# Designing a three-helix minibinder against a DUF4252 domain from Fulvivirga

The target is a DUF4252 domain-containing protein from Fulvivirga; the stretch used here may be only one domain of it.

Target sequence: MRTLIIAICLFICYQGYTQSETTKKYSKRYEGAFTLFFYNNTLKMLNQENNAEFEALIRDIDKMKFMRINKKENKISDSDYKVMEADYLKEKFEEMMTMRHEGMNVKVLIQEDDGITTGLVLLMNDPESLSILDIKGAVPLNQLANLISKVQNIN

The binder is a 78-residue minibinder made of three helices.

Starting design: DPEEEKIIAIMSAIDIIILIILAAMTNPKLREKMSKILIEAARLLNKASKEGGENIEELKEKVEEIKEKYKEELKKAQ

The two are predicted to dock like this:
Amino acid sequence: MRTLIIAICLFICYQGYTQSETTKKYSKRYEGAFTLFFYNNTLKMLNQENNAEFEALIRDIDKMKFMRINKKENKISDSDYKVMEADYLKEKFEEMMTMRHEGMNVKVLIQEDDGITTGLVLLMNDPESLSILDIKGAVPLNQLANLISKVQNIN
Amino acid sequence: DPEEEKIIAIMSAIDIIILIILAAMTNPKLREKMSKILIEAARLLNKASKEGGENIEELKEKVEEIKEKYKEELKKAQ
Repeated sequence: MRTLIIAICLFICYQGYTQSETTKKYSKRYEGAFTLFFYNNTLKMLNQENNAEFEALIRDIDKMKFMRINKKENKISDSDYKVMEADYLKEKFEEMMTMRHEGMNVKVLIQEDDGITTGLVLLMNDPESLSILDIKGAVPLNQLANLISKVQNIN
Repeated sequence: DPEEEKIIAIMSAIDIIILIILAAMTNPKLREKMSKILIEAARLLNKASKEGGENIEELKEKVEEIKEKYKEELKKAQ
């Protein structure tokens, strides 16, 4: 009984540290896509040069995933892009920015909890690729802007 | 190691993308200019992630060019 309770607690805790449910869905659907995935402790290990700008940025990132889905290989249509955005909106992401220029479409989606940014998703749609950058961090937006200003003033 | 350098270039592109987004979010005057730079960075990120993509030195150079555009637009807005 205690072993089962411990296993359930570990499973619940593990689930709480993953990317958004929508990003997990598309990661499972497109397993062959180019993927980079980092937890914060892994990001800190990448800072081998002790770069202060890099350190300040990753301090606020809990985990990060980037994936690029090849459209031709996966038969991705324009409607698939729209469905992907709709799935994020159902997960309480809100569109903050959208930009379209010469066949590239970029959407910035933000998830907040009590005025604190908890997630940032960038959807990057070009003729060859549909890409997702999923960033999890529990830092207020104004604090992120202040940290970036400090990093820039160092140099 | 070309694979490691490719990952570093991708991370650098992601870093500047985050900075561009934050600038666009915090200053409405920068939003249009930063949106254009964001498109360039997103194209670069997609190119850098391709198998058999561009030369690593070209990727690094393009990341630095995007960083300079970002810095120039911040300076103008002050």

Every structure and every binding outcome below is computed; nothing has been measured.

The site is a broad, greasy sheet face flanked by helices. Target strands supply F34, L36, F38, M64, F66, M97, M99, V106, V108, L120, M124 and L133. Target helices add L43, L46, F54, L57 and I58 on one side, and L141, L144 and I148 on another. The polar features lie mostly to one edge: R68, H101, E102, D126, E128, S129 and S131.

In the starting model, binder helix 1 runs over the sheet with I10, I14, I18 and I21. Helix 2 adds L38, I39 and L45, then turns more polar at N46, S49 and K50. Helix 3 touches the target only through L74.

## Helix 2 across the sheet

L38K is predicted to weaken binding, and by a large margin. In the starting design, the binder's L38 sits in the middle of helix 2 against the target's V106. With lysine there, the model no longer places the binder reliably, so there are no new contacts to read. The likely problem is a charged side chain facing a greasy patch. The starting design remains the running best.

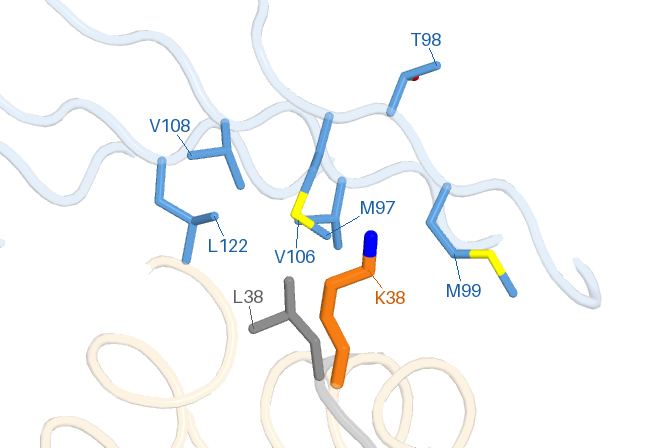
The L38K mutation, laid onto the earlier design's pose, with old side chain gray, new one orange and target residues including M99, V106 and L122 blue. Only one of the repeated predictions is pictured each time, with dashes for its possible hydrogen bonds; the discussion ignores those that don't recur across predictions.

Tried K50Y; binding to the target drops, per model. K50 lies further along helix 2, where it touches the target's R68 and forms a salt bridge with E128. Tyrosine still touches R68 but has no charge to offer E128, and losing that pairing probably accounts for the drop. A new contact between the binder's L22 and the target's L57 does not make up for it. K50 stays.

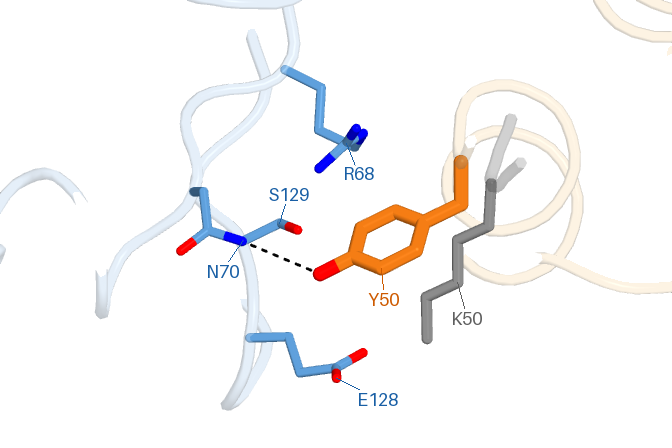
The K50Y mutation beside the target's R68 and E128.

N46E was evaluated for its effect on binding to the target, and the predicted call is unfavorable. The binder's N46 hydrogen-bonds to D126 and S131 on the target. Glutamate keeps the bond to S131 and gains contact with M104, but it brings a negative charge close to D126, which is also negative. That repulsion is the probable cost. The binder's S49 also loses its contact with R68. The variant is dropped.

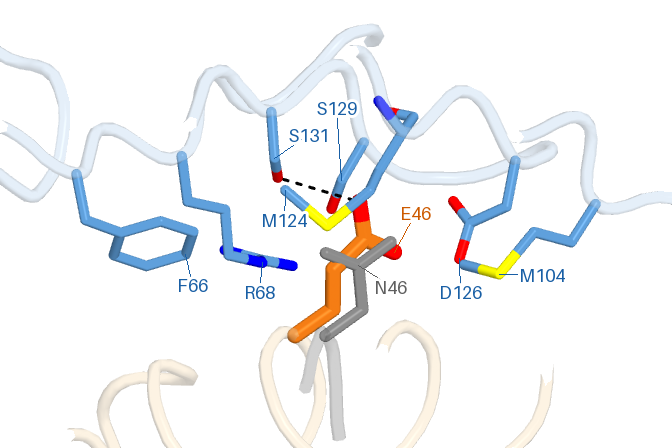
The N46E mutation near the target's D126, S129 and S131.

Seemingly, the M25A+I39V variant's predicted affinity for the target, compared with that of the running best, is about the same. On helix 1, M25 touches the target's I110 and L141; alanine there meets M96 instead. On helix 2, valine keeps all of I39's contacts, with M99, H101, M104 and V106. S49 and K50 both lose touch with R68. The contacts do not show why the balance comes out even, and the two mutations are not separated. Neither is kept.

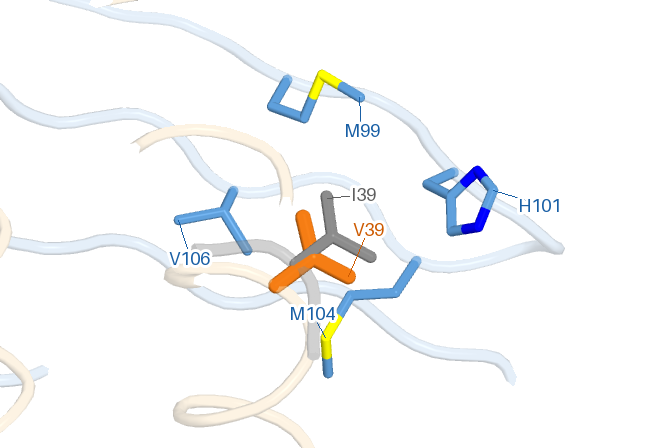
The I39V mutation from the paired variant, against the target's M99, H101, M104 and V106.

## Helix 1 beside the target's F54 helix

In the D15M variant, the binder's hold on the target is predicted to be stronger. D15 sits midway along helix 1 and makes no steady contact with the target. Methionine reaches F54, L57 and I58 on a target helix, and M64 on a strand. Swapping a charge for a long, greasy side chain plausibly suits these neighbors better. D15M is carried forward, and the design containing it becomes the running best.

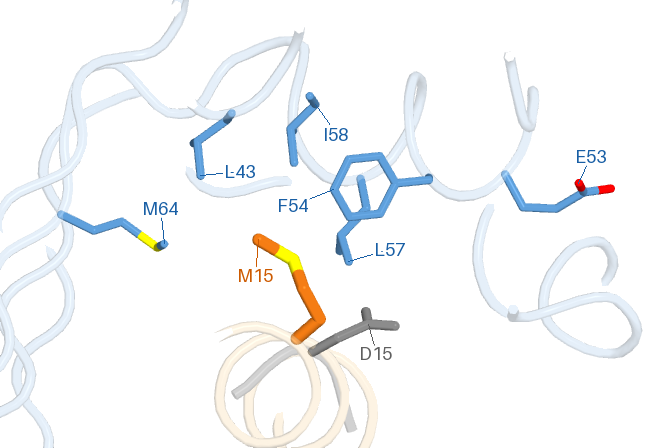
The D15M mutation among the target's F54, L57, I58 and M64.

## Both helices over the sheet

For this binder, L38F+S49E is predicted to hinder binding severely. In the running best, L38 touches the target's M99 and V106, while S49 touches F34, F66 and R68. The modelled complex loses its reliable placement, so neither new side chain has contacts to interpret. Phenylalanine may be too bulky at 38, or glutamate's charge may sit badly near F34 and F66; the pair cannot say which. Both are set aside.

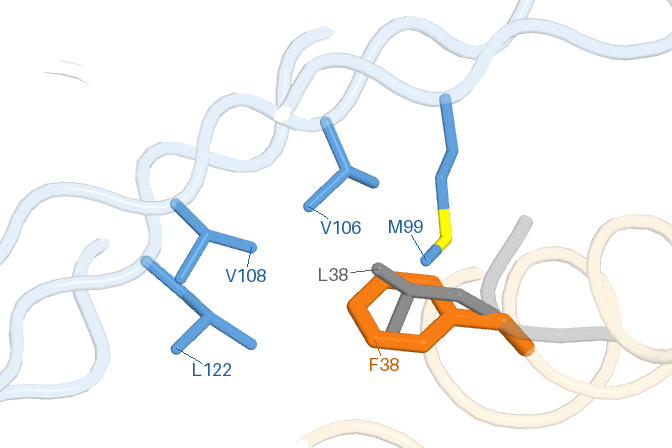
The L38F mutation from the paired variant, facing the target's M99, V106 and L122.

P2K+M11I is predicted to have almost no effect on binding. P2, near the start of helix 1, has no steady target contact as proline or as lysine. M11 touches the target's F38, L43, L46 and M64, and isoleucine keeps only F38 and L46. Further away, the binder's L74 loses I148 and its Q78 loses a hydrogen bond to Q152. Despite these losses the prediction barely moves, and the contacts do not explain why. The running best is unchanged.

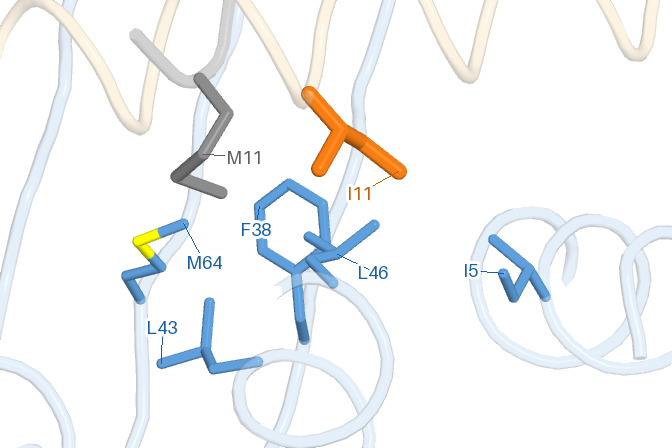
The M11I mutation from the paired variant, near the target's F38, L43, L46 and M64.

Tried S12E+S49A; binding to the target rises, per model. S12, on helix 1, has no steady target contact before or after the change. On helix 2, alanine at 49 still meets F34, F66 and R68, just as serine did. Removing a polar group beside two aromatic residues may help, but the mutations arrive together, so the gain cannot be assigned to either. Elsewhere, the binder's L38 gains L122 and M11 loses M64. Both mutations join D15M in the running best.

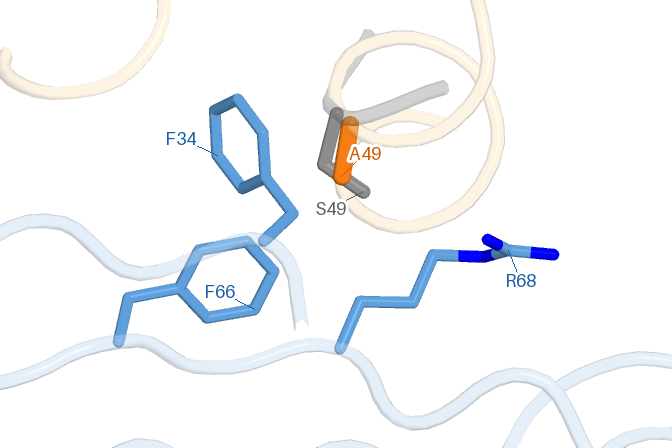
The S49A mutation from the paired variant, against the target's F34, F66 and R68.

## Along helix 1, from its first turns to its far half

I14K was evaluated for its effect on binding to the target, and the predicted call is strongly unfavorable. I14 occupies the middle of helix 1 and touches the target's M64, F66 and L133. With lysine, the binder is no longer placed reliably in the model. A positive charge among three greasy residues is the likely fault. I14 is retained.

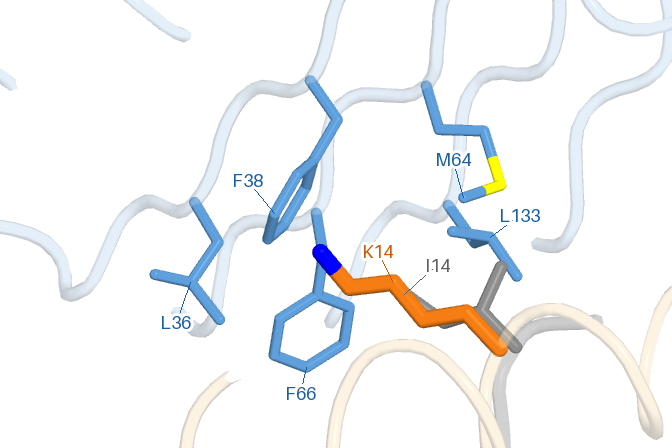
The I14K mutation facing the target's M64, F66 and L133.

Seemingly, the K6Y variant's predicted affinity for the target, compared with that of the running best, is higher. K6, in the first turns of helix 1, only grazes the target's F34. Tyrosine makes a full contact with it, and pairing one aromatic ring with another is a plausible source of the gain. Other contacts shift too: the binder's M15 gains I61 and N46 gains a hydrogen bond to S129, while I10 loses F34, I14 loses F66 and A42 loses M104. K6Y is carried forward, joining D15M, S12E and S49A.

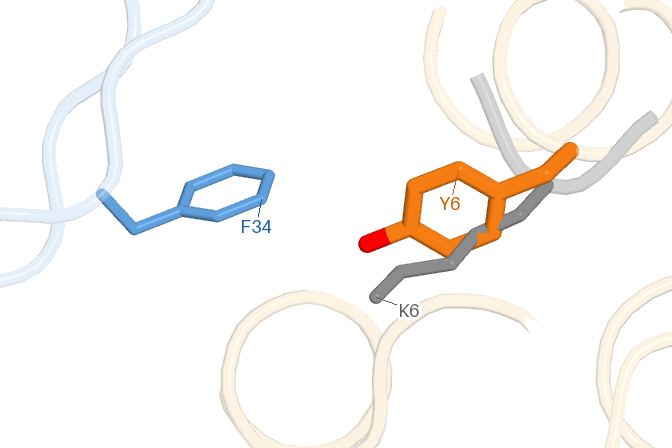
The K6Y mutation beside the target's F34.

In the I21K variant, the binder's hold on the target is predicted to be far weaker. I21 lies in the later half of helix 1, against V108 and L120 on the target's sheet. Once it becomes lysine, the model finds no dependable placement for the binder. As an inference, this greasy surface gives the added charge no suitable partner. The running best keeps I21.

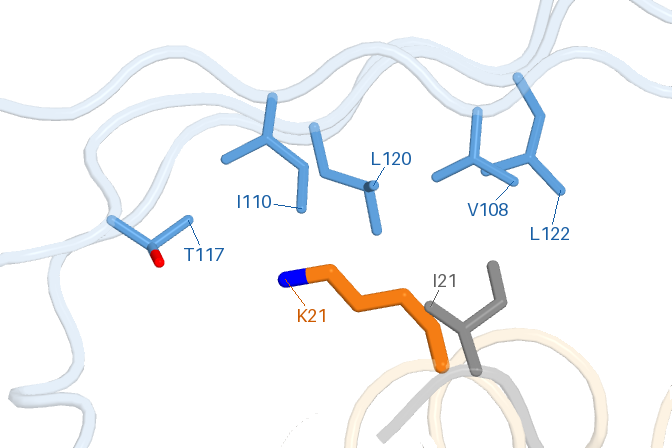
The I21K mutation facing the target's V108, L120 and L122.

For this binder, M11G is predicted to be close to binding-neutral. M11 touches the target's F38, L43 and L46; glycine, with no side chain to reach out, only skims F38 and L46. Nearby, the binder's E4 and I8 pick up the target's M45, and M15 picks up L46. Those gains may offset the loss, though M15 also gives up I61, L22 gives up I148, and N46 gives up its bond to S129. The mutation is not adopted.

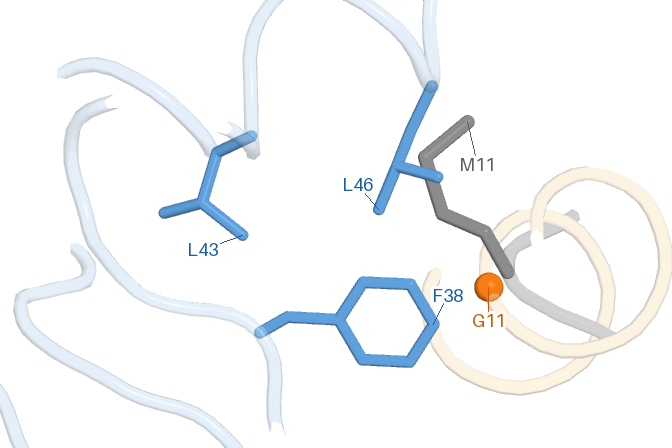
The M11G mutation near the target's F38, L43 and L46.

I7V+K50R is predicted to leave binding about where it was. At position 7, on helix 1, valine keeps the target's F38 but loses L36, as expected of a slightly shorter side chain. At position 50, on helix 2, arginine keeps both the contact with R68 and the salt bridge with E128, though its positive charge now sits close to that of R68. The binder's R43 gains a salt bridge with E102, while N46 loses S129. Neither mutation is carried forward.

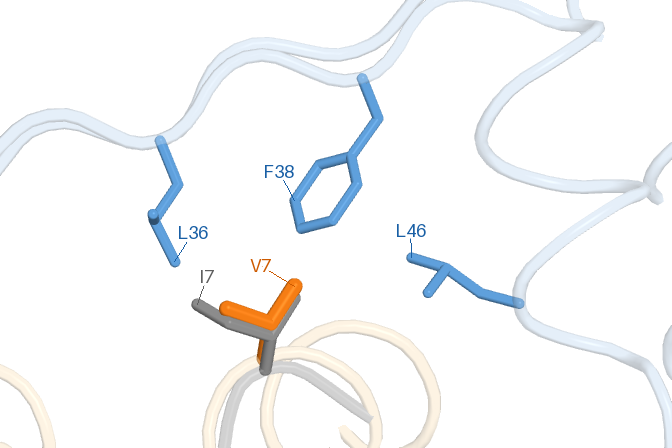
The I7V mutation from the paired variant, near the target's L36 and F38.

## The middle of helix 2 and the outer contacts

Tried L45D; binding to the target drops sharply, per model. L45 sits on helix 2 against the target's F66. Aspartate leaves the binder without a reliable modelled position, probably because a negative charge is a poor match for that aromatic surface. L45 stays.

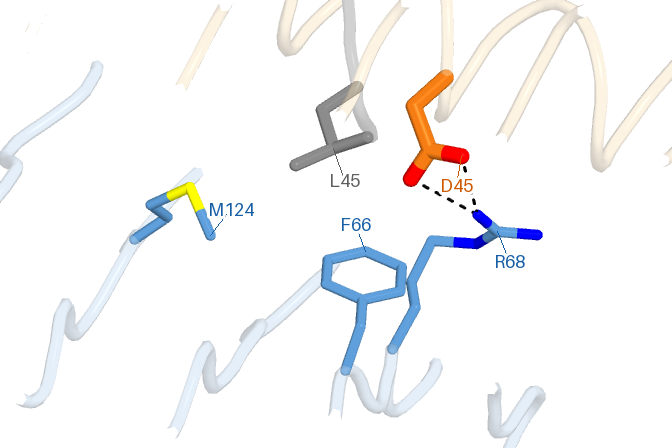
The L45D mutation facing the target's F66 and M124.

K50R, now on its own, was evaluated for its effect on binding to the target, and the predicted call is neutral. Arginine preserves lysine's contact with R68 and its salt bridge with E128. Keeping the positive charge is the likely reason so little changes. The binder's A42 gains M104 and N46 loses S129. Lysine remains in the running best.

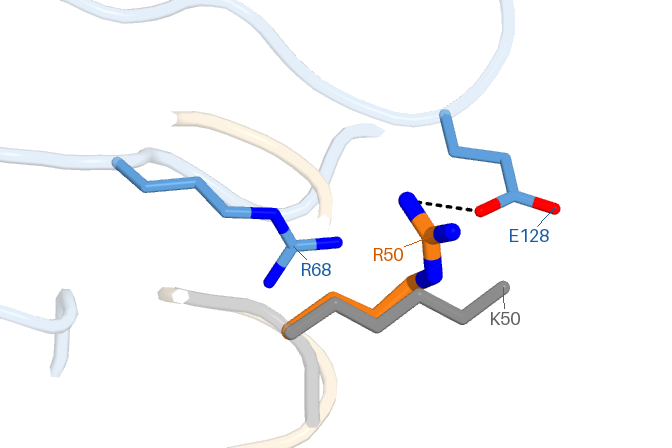
The K50R mutation between the target's R68 and E128.

Seemingly, the L74I variant's predicted affinity for the target, compared with that of the running best, is about the same. L74, on helix 3, touches the target's Q152, and isoleucine does likewise. The two side chains are similar in size and greasiness, which fits the result. R43 gains a salt bridge with E102, with no clear benefit. L74 is kept.

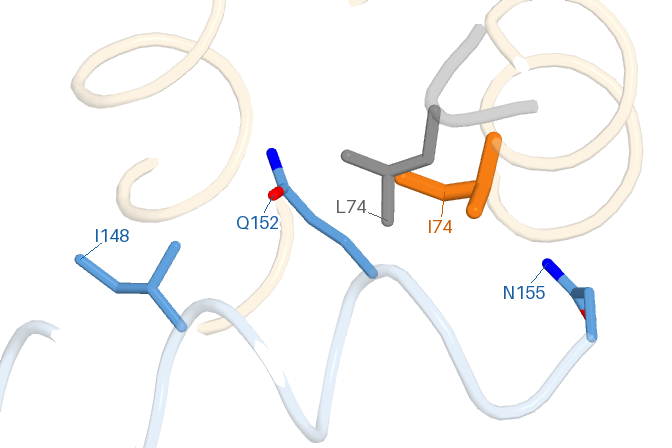
The L74I mutation beside the target's Q152.

In the Y6F variant, the binder's hold on the target is predicted to be essentially unchanged. Phenylalanine keeps tyrosine's contact with the target's F34, which suggests that the ring matters more here than the hydroxyl. The binder's A42 gains M104, while I7 loses L36 and N46 loses S129. Tyrosine stays.

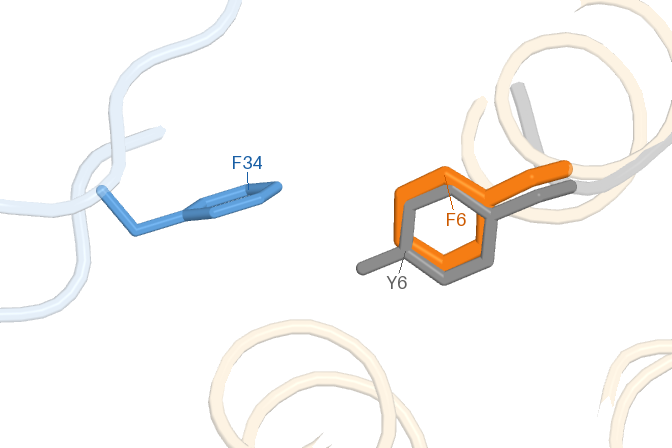
The Y6F mutation against the target's F34.

## The resulting design

The overall best is the starting design with K6Y, S12E, D15M and S49A. Its predicted binding is far better than that of the start.

Final design: DPEEEYIIAIMEAIMIIILIILAAMTNPKLREKMSKILIEAARLLNKAAKEGGENIEELKEKVEEIKEKYKEELKKAQ

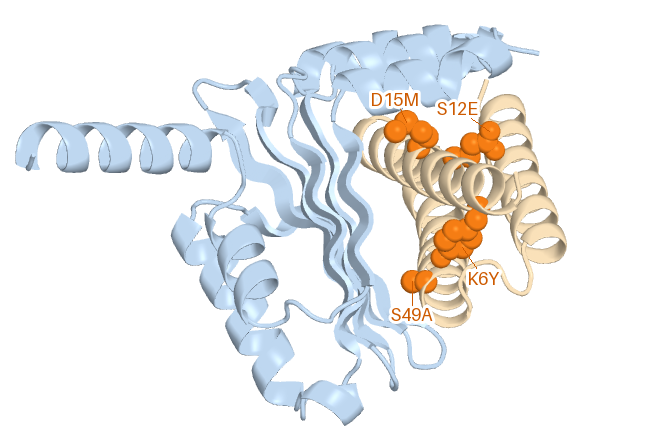
The whole final complex, with the target pale blue, the binder pale orange and the side chains that differ from the start shown as orange spheres.

## What this target wants from a binder

The predictions favor a greasy core spread over two helices. On helix 1, I14 and I21 face the sheet, and lysine at either is predicted to be very costly. On helix 2, L38 and L45 do the same job: lysine at 38 and aspartate at 45 are both strongly disfavored. Phenylalanine at 38 remains unresolved, because it was tried only alongside S49E.

Around that core, the predictions favor filling gaps with matching chemistry. Position 15 suits a long, greasy side chain that reaches F54, L57, I58 and M64. Position 6 suits an aromatic ring against F34, with or without a hydroxyl. Alanine at 49 looks compatible with F34 and F66, but its share of the gain is not separated from that of S12E.

The polar edge needs its charges matched. Position 50 should stay positive to pair with E128: lysine and arginine are predicted to be equivalent, and tyrosine worse. Position 46 favors asparagine, which can hydrogen-bond to D126, over glutamate, which brings a like charge there.

Some positions are forgiving. Position 11 tolerates glycine, and isoleucine when paired with P2K. Position 74 accepts leucine or isoleucine. Valine at 7 and at 39 appears tolerated, though each was tried only with a second mutation. Above all, avoid placing a charge against the greasy sheet, and avoid a negative charge beside D126.